# Fitting two helices to a hemerythrin-like protein

How can a binder cover nonpolar side chains while satisfying the acids and polar groups around them? That is the problem posed by a mostly helical site on a hemerythrin-like domain-containing protein from a Nitrospiraceae bacterium.

Target sequence: MAENRPSNVFSAPMDITHRIREGHEQILATFYGYRVSPPDSRQALVGQILHQLASHLEMVENLAFHKLRKSESGGTKLTEAIVHEHEEIKAMILNLQQFEGDDDQAFDEAFEQMMKSVRALFISEKQDLLRLIDHSLDPYPSTK

The starting design is a 64-residue minibinder: FEREVRAMLEVFRDLAREIIEAARGGSEEEREEAVRNLVQLIRISAILFRRVIRRHERELRRRR

In silico complex, binder last:
């Protein structure tokens, strides 16, 4: 008996969409935990948020952007705009990871601004990116 | 102070463990990704510890 199994698993587009939604839920839950936590838990949560966010962005880039760039959607204005939003958030993360000086207020303001931008990114990911991923698969029934 | 530092150490240890486990038995690419993720974690943890330690040092100076 041959052990050749065709690679027709349904995981690619639905799996990507599910992982993106799970990432949103996980990160937003940690944002809430940060806001309600006592002061001696806050810096630990800052670290957790930055790690979770960096992991989410990398996952989206590896799974969605790579695929979109190979499709006919690659290079479109919408695809480029989504990539640009990701690069903006990555720059904010790097700034916080390399933050110099003892200005606690400046750090906290940059972190709060990053969280605002992340919320806007997650809206863009839900509204635009998930639709592009679904569109890259043919949903048409083969009725002919 | 000690409570805050302990909380940070526990969270960062758990995150590092997660990164290492993601690379267990993995390809060269997965191992390189884990190294990059660990470097990032170390950088942010250093900044956060510095903030906490310097805040504590300022507090001690005010009490003297």
């Amino acid at each position: 008996m041959a052990e050749n199994r065709p690679s027709n698993v349904f995981s690619a587009p639905m799996d990507i969409t599910h992982r993106i939604r799970e990432g949103h839920e996980q990160i937003l839950a940690t944002f809430y935990g940060y806001r309600v936590s006592p002061p001696d838990s806050r810096q630990a949560l800052v670290g957790q948020i930055l790690h979770q966010l960096a992991s989410h962005l990398e996952m989206v880039e590896n799974l969605a952007f790579h695929k979109l760039r190979k499709s006919e959607s690659g290079g479109t204005k919408l695809t480029e705009a989504i990539v640009h939003e990701h690069e903006e958030i990555k720059a904010m993360i790097l700034n916080l990871q390399q933050f110099e000086g003892d200005d606690d207020q400046a750090f906290d303001e940059a972190f709060e601004q990053m969280m605002k931008s992340v919320r806007a990114l997650f809206i863009s990911e839900k509204q635009d990116l998930l639709r592009l991923i679904d569109h890259s698969l043919d949903p048409y029934p083969s009725t002919k | 102070f000690e409570r805050e530092v302990r909380a940070m150490l526990e969270v960062f240890r758990d995150l590092a463990r997660e990164i290492i486990e993601a690379a267990r038995g993995g390809s060269e690419e997965e191992r390189e990704e884990a190294v990059r993720n660990l470097v990032q974690l170390i950088r942010i943890s250093a900044i956060l510890f510095r903030r906490v330690i310097r805040r504590h040092e300022r507090e001690l100076r005010r009490r003297r």

All structures and binding outcomes here come from computational prediction, not from measurement. Each trial alters the best binder so far, called the template, and is compared with it.

## Trial 1: Aspartate in place of Glu33

Aspartate in place of Glu33, on helix 2, is computed to be unfavorable. The glutamate rests against target Glu58 despite their like charges. The shorter aspartate loses that contact but stays close, probably keeping the repulsion without the packing.

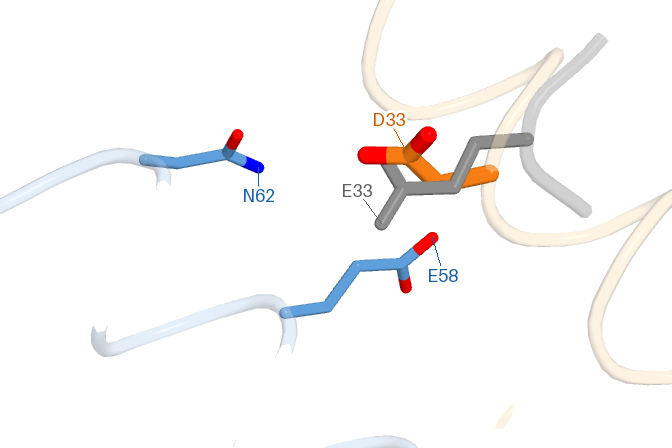
Aspartate (orange) in place of Glu33 (gray), with target Glu58 and Asn62 (blue). Only one of the repeated predictions is pictured each time, with dashes for its possible hydrogen bonds; the text goes by what most predictions agree on, which may be fewer bonds.

## Trial 2: Tyrosine in place of Leu48

With tyrosine in place of Leu48, the design is expected to be a far weaker binder. This helix 2 leucine nestles against target Val46 and Phe107. The variant cannot be placed reliably, perhaps because a bulky ring with a hydroxyl fits this nonpolar spot poorly.

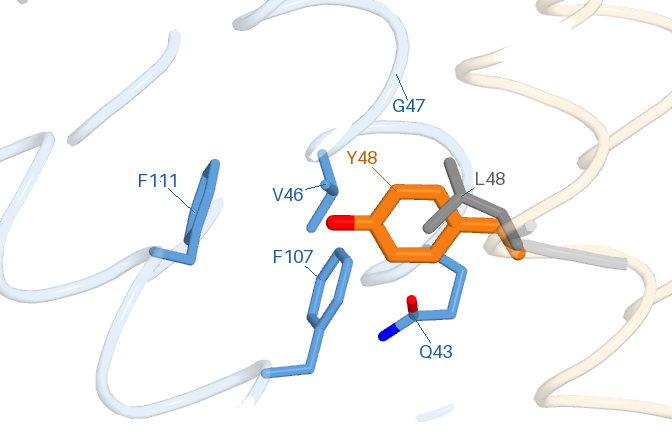
Tyrosine in place of Leu48, overlaid on the template's pose, with target Val46, Phe107 and Phe111.

## Trial 3: Asparagine, glutamate and glutamine at 7, 24 and 37

Asparagine in place of Ala7, glutamate in place of Arg24 and glutamine in place of Asn37 are together superior by the score. On helix 1, Ala7 only grazes the target, whereas asparagine hydrogen-bonds to the backbone of target Asp40. Loop position 24 has no lasting contact before or after, and position 37, on helix 2, shifts its faint touch from target Glu58 to His51 and Ser55. The new bond may explain the gain, but no change is isolated. All three enter the template.

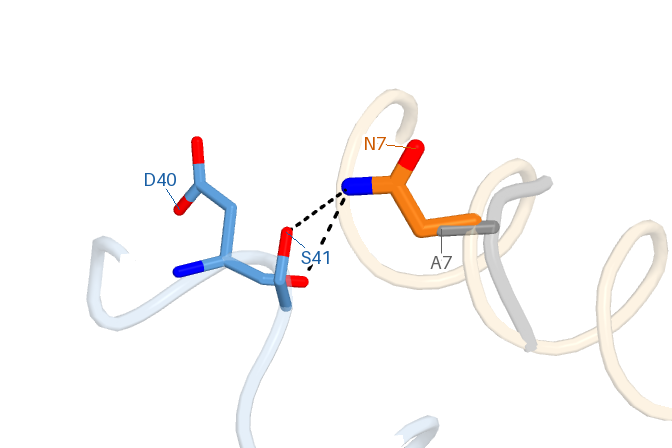
Asparagine in place of Ala7, with target Asp40 and Ser41.

## Trial 4: Glutamine in place of Arg64

Glutamine in place of Arg64 is computed to be neutral and is not kept. Neither side chain engages the target from this end of the binder.

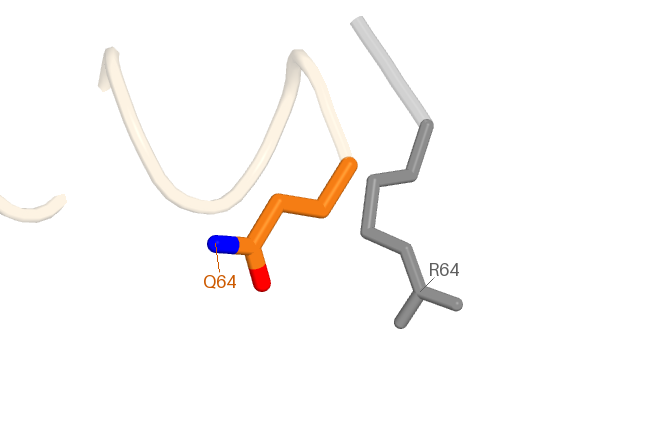
Glutamine in place of Arg64, with no target residue nearby.

## Trial 5: Valine in place of Ile19

Valine in place of Ile19, on helix 1, is about level by the score. The smaller side chain nearly lets go of target His51, while binder Leu41 moves against that ring, possibly compensating. The template stands.

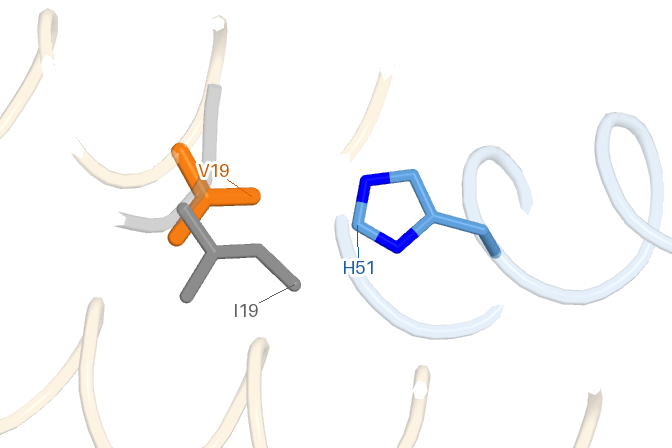
Valine in place of Ile19, with target His51.

## Trial 6: Methionine in place of Gln40

Predicted binding hardly moves with methionine in place of Gln40. From helix 2, glutamine touches target Gln97, and methionine also reaches target Leu50 and Ala54. The added contact brings no evident benefit, so glutamine stays.

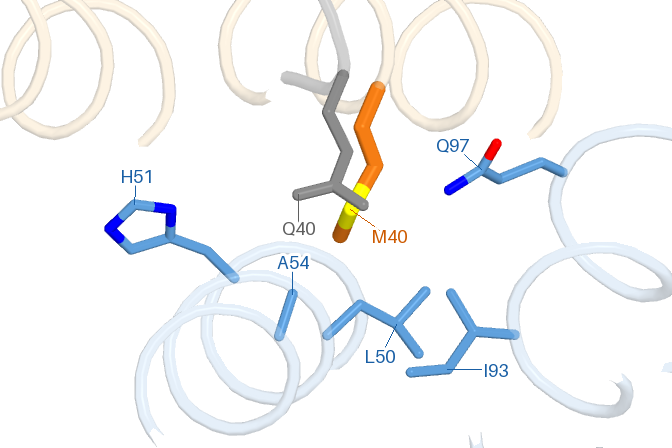
Methionine in place of Gln40, with target Leu50, Ala54 and Gln97.

## Trial 7: Isoleucine in place of Arg51

Isoleucine in place of Arg51 is computed to be strongly unfavorable. This helix 2 arginine hydrogen-bonds to the target's Gln43, forms salt bridges with its Asp104 and Asp108, and lies against its Phe107. Isoleucine can make none of the polar links, which may be why no dependable complex emerges.

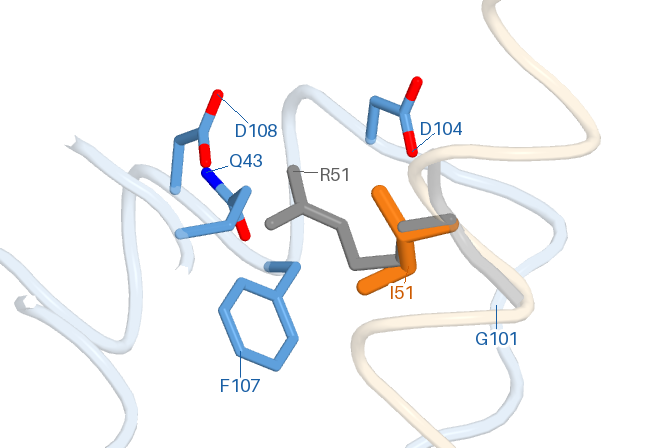
Isoleucine in place of Arg51, overlaid on the template's pose, with target Gln43, Asp104, Phe107 and Asp108.

## Trial 8: Arginine, histidine and threonine at 7, 15 and 19

Arginine in place of Asn7, histidine in place of Leu15 and threonine in place of Ile19 give a design that is far inferior by the score. Position 7 moves its hydrogen bond from the backbone of target Asp40 to that of Ser41. Histidine keeps leucine's contacts with target Gln48 and His51, but threonine loses hold of His51. Helix 1 may have become too polar, though no single change can be blamed.

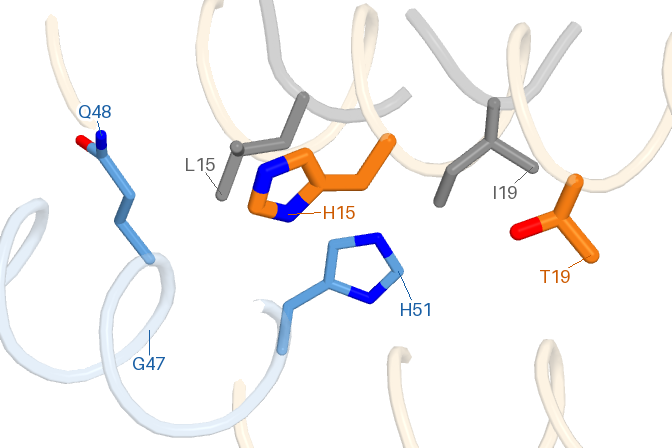
Histidine and threonine in place of Leu15 and Ile19, with target Gly47, Gln48 and His51.

## Trial 9: Glutamine, tyrosine and phenylalanine at 8, 48 and 54

Glutamine in place of Met8, tyrosine in place of Leu48 and phenylalanine in place of Arg54 are expected to make a much weaker binder. In the template, Met8 covers target Gln43 and Ala44, Leu48 meets target Val46 and Phe107, and Arg54 pairs with target Asp102. The variant's placement is uncertain. Tyrosine alone does comparable damage in trial 2, so the other changes cannot be judged.

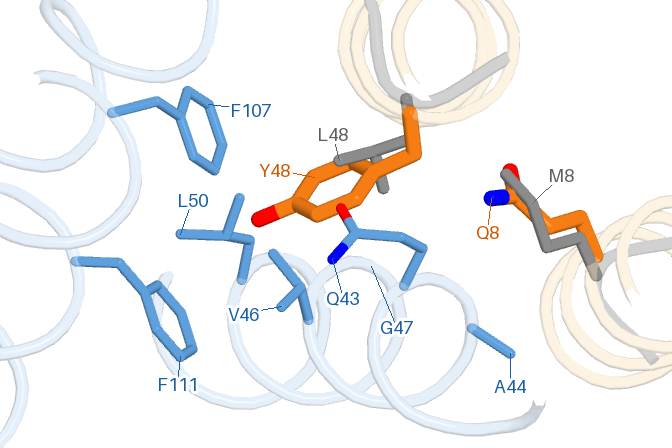
Tyrosine and glutamine in place of Leu48 and Met8, overlaid on the template's pose, with target Gln43, Ala44, Val46 and Phe107.

## Trial 10: Asparagine, serine and threonine at 4, 11 and 12

Asparagine in place of Glu4, serine in place of Val11 and threonine in place of Phe12 are jointly computed to be very unfavorable. The original helix 1 residues lie against target Asp40, Ala44 and Gly47, respectively, and each contact fades or vanishes. Small polar groups probably cover the target's alanine and glycine poorly, but the individual effects are unknown.

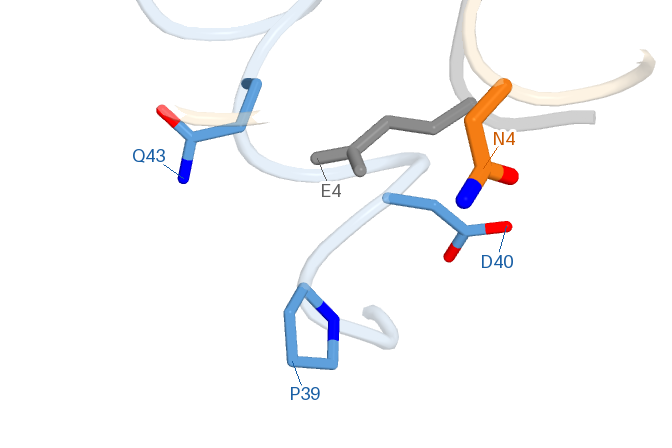
Asparagine in place of Glu4, with target Pro39, Asp40 and Gln43.

## Trial 11: Asparagine in place of Arg54

Asparagine in place of Arg54, on helix 2, is expected to bind about equally well and is not adopted. Arginine bonds to the backbone of target Gly101 and forms a salt bridge with target Asp102. Asparagine's hydrogen bond to Asp102 appears to suffice.

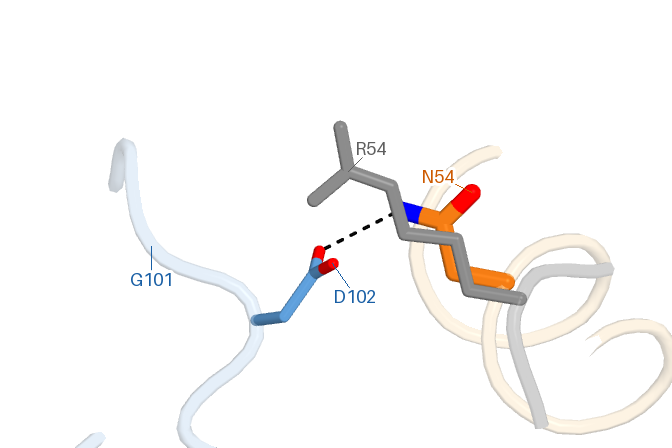
Asparagine in place of Arg54, with target Gly101 and Asp102.

## Trial 12: Aspartate in place of Asn7

Aspartate in place of Asn7 is inferior by the score. The hydrogen bond to the backbone of target Asp40 disappears, as does binder Arg3's salt bridge to that residue. Aspartate has asparagine's shape but lacks its hydrogen-bond donor and brings negative charge near an acid, a likely reason for the loss.

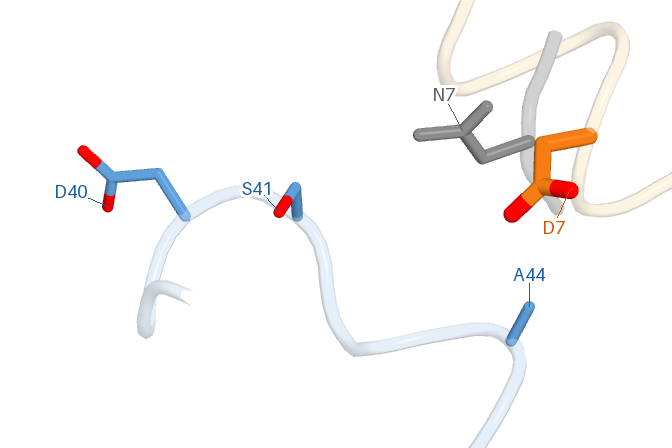
Aspartate in place of Asn7, with target Asp40, Ser41 and Ala44.

## Trial 13: Phenylalanine in place of Leu15

Putting phenylalanine in place of Leu15 is expected to give a far weaker binder. Leucine fits against target Gln48 and His51, while the variant has no trustworthy docking. The rigid ring may be too large for the space.

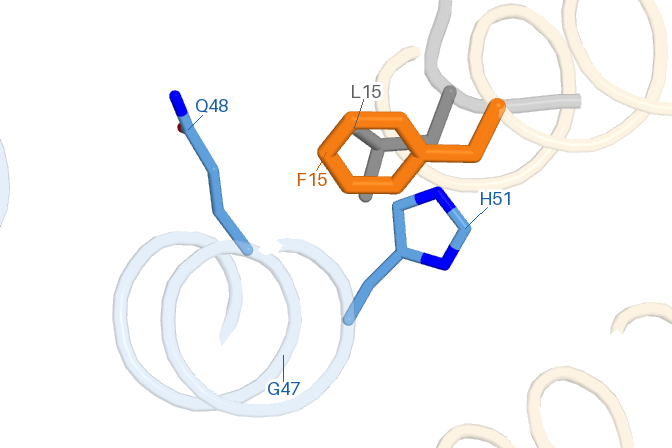
Phenylalanine in place of Leu15, with target Gly47, Gln48 and His51.

## Trial 14: Asparagine in place of Arg3

Asparagine in place of Arg3, early in helix 1, is roughly even by the score. Arginine's salt bridge with target Asp40 gives way to a glancing touch, suggesting that the pair is dispensable. The template keeps arginine.

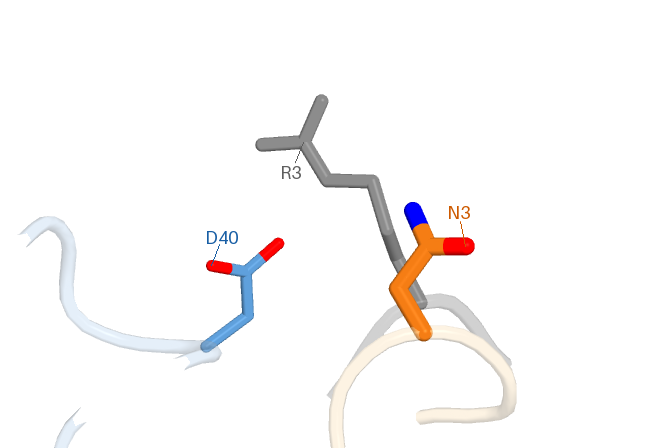
Asparagine in place of Arg3, with target Asp40.

## Trial 15: Arginine in place of Asp14

Arginine in place of Asp14 is computed to be favorable and joins the template. Aspartate has no stable partner on the target, but the longer arginine reaches from helix 1 to hydrogen-bond with target Gln48. Its positive charge may also suit this acidic site.

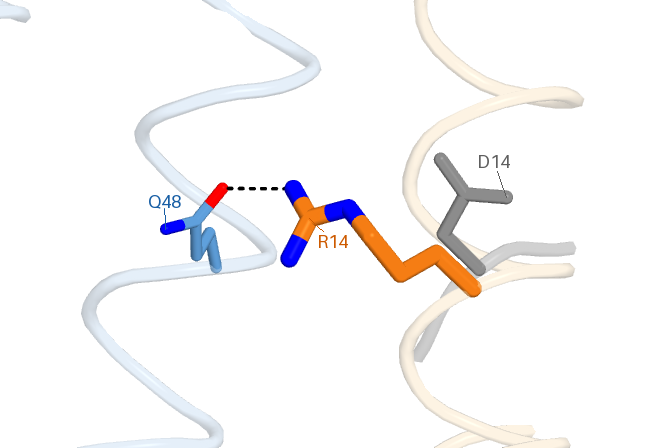
Arginine in place of Asp14, with target Gln48.

## Trial 16: Alanine in place of Val35

Alanine in place of Val35 leaves computed binding about the same. Neither residue holds a target contact from this helix 2 position, and valine remains.

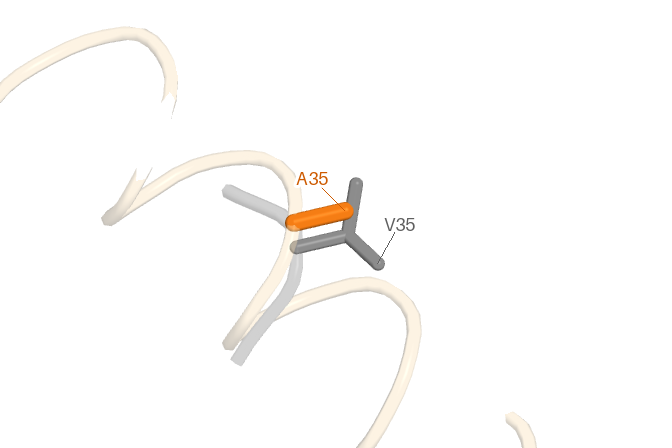
Alanine in place of Val35, with no target residue in range.

## Trial 17: Alanine in place of Ile47

With alanine in place of Ile47, the design is expected to be a stronger binder and becomes the template. Both side chains touch target Gln97 from helix 2, so the differences lie elsewhere. Binder Gln37 now engages target His51 and Ser55, and binder Val11 reaches target Gln48, while some contacts lapse, including binder Arg51's bridge to target Asp108. The smaller residue may let the helices settle differently.

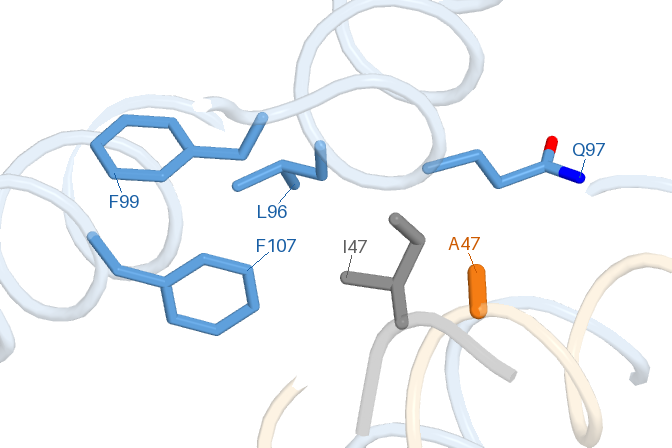
Alanine in place of Ile47, with target Leu96, Gln97, Phe99 and Phe107.

## Trial 18: Lysine in place of Ile44

Lysine in place of Ile44 is far inferior by the score. This helix 2 isoleucine sits among target Gly47, Leu50, His51 and Gln97. No convincing bound arrangement is found with lysine, plausibly because burying its charge there is costly.

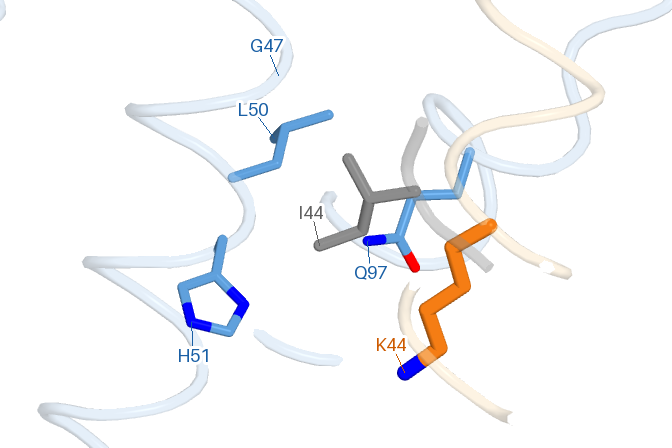
Lysine in place of Ile44, with target Gly47, Leu50, His51 and Gln97.

## Trial 19: Glutamate in place of Arg51

Glutamate in place of Arg51 is computed to be highly unfavorable. Arginine links target Gln43, Asp104 and Phe107, whereas the variant has no reliable placement. Repulsion from Asp104 may contribute, but uncharged isoleucine also fares badly, pointing to the loss of arginine's own interactions.

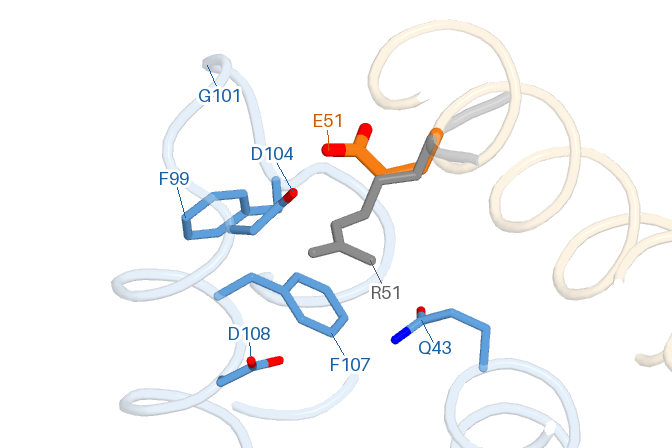
Glutamate in place of Arg51, overlaid on the template's pose, with target Gln43, Asp104, Phe107 and Asp108.

## What this target wants from a binder

The best design is the template from trial 17: FEREVRNMLEVFRRLAREIIEAAEGGSEEEREEAVRQLVQLIRISAALFRRVIRRHERELRRRR

It carries Asn7, Arg14, Glu24, Gln37 and Ala47, has a confidently modelled interface, and is expected to be a far stronger binder than the start.

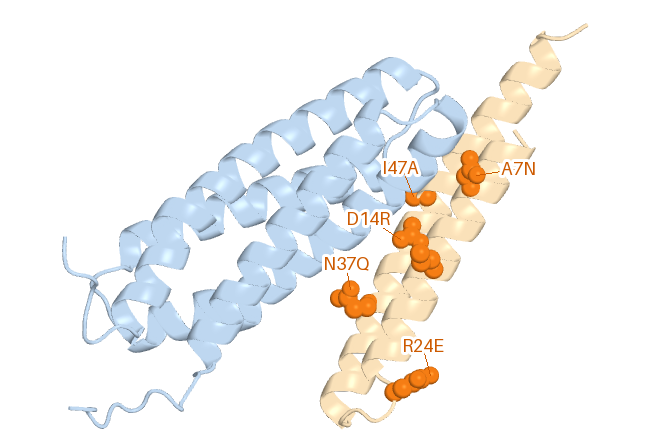
The final complex, with the target pale blue, the binder pale orange and side chains that differ from the start as orange spheres.

The predictions favor a closely fitted aliphatic center: binder Leu15 against target Gln48 and His51, Ile44 against target Gly47 and Leu50, and Leu48 against target Val46. Beside it, they favor arginine at binder position 51, meeting target Gln43, Asp104 and Phe107. The binder's nonpolar Met8, Val11 and Phe12 probably help too, although they are only changed in groups.

Around that center, they favor hydrogen-bond donors on the binder, Asn7 toward target Asp40 and Arg14 toward target Gln48, plus a small residue at binder position 47. The salt bridges from binder Arg3 and Arg54 each appear optional.

On the binder, the predictions argue against aromatic bulk at 15 or 48, lysine at 44, aspartate at 7 or 33, and giving up Arg51.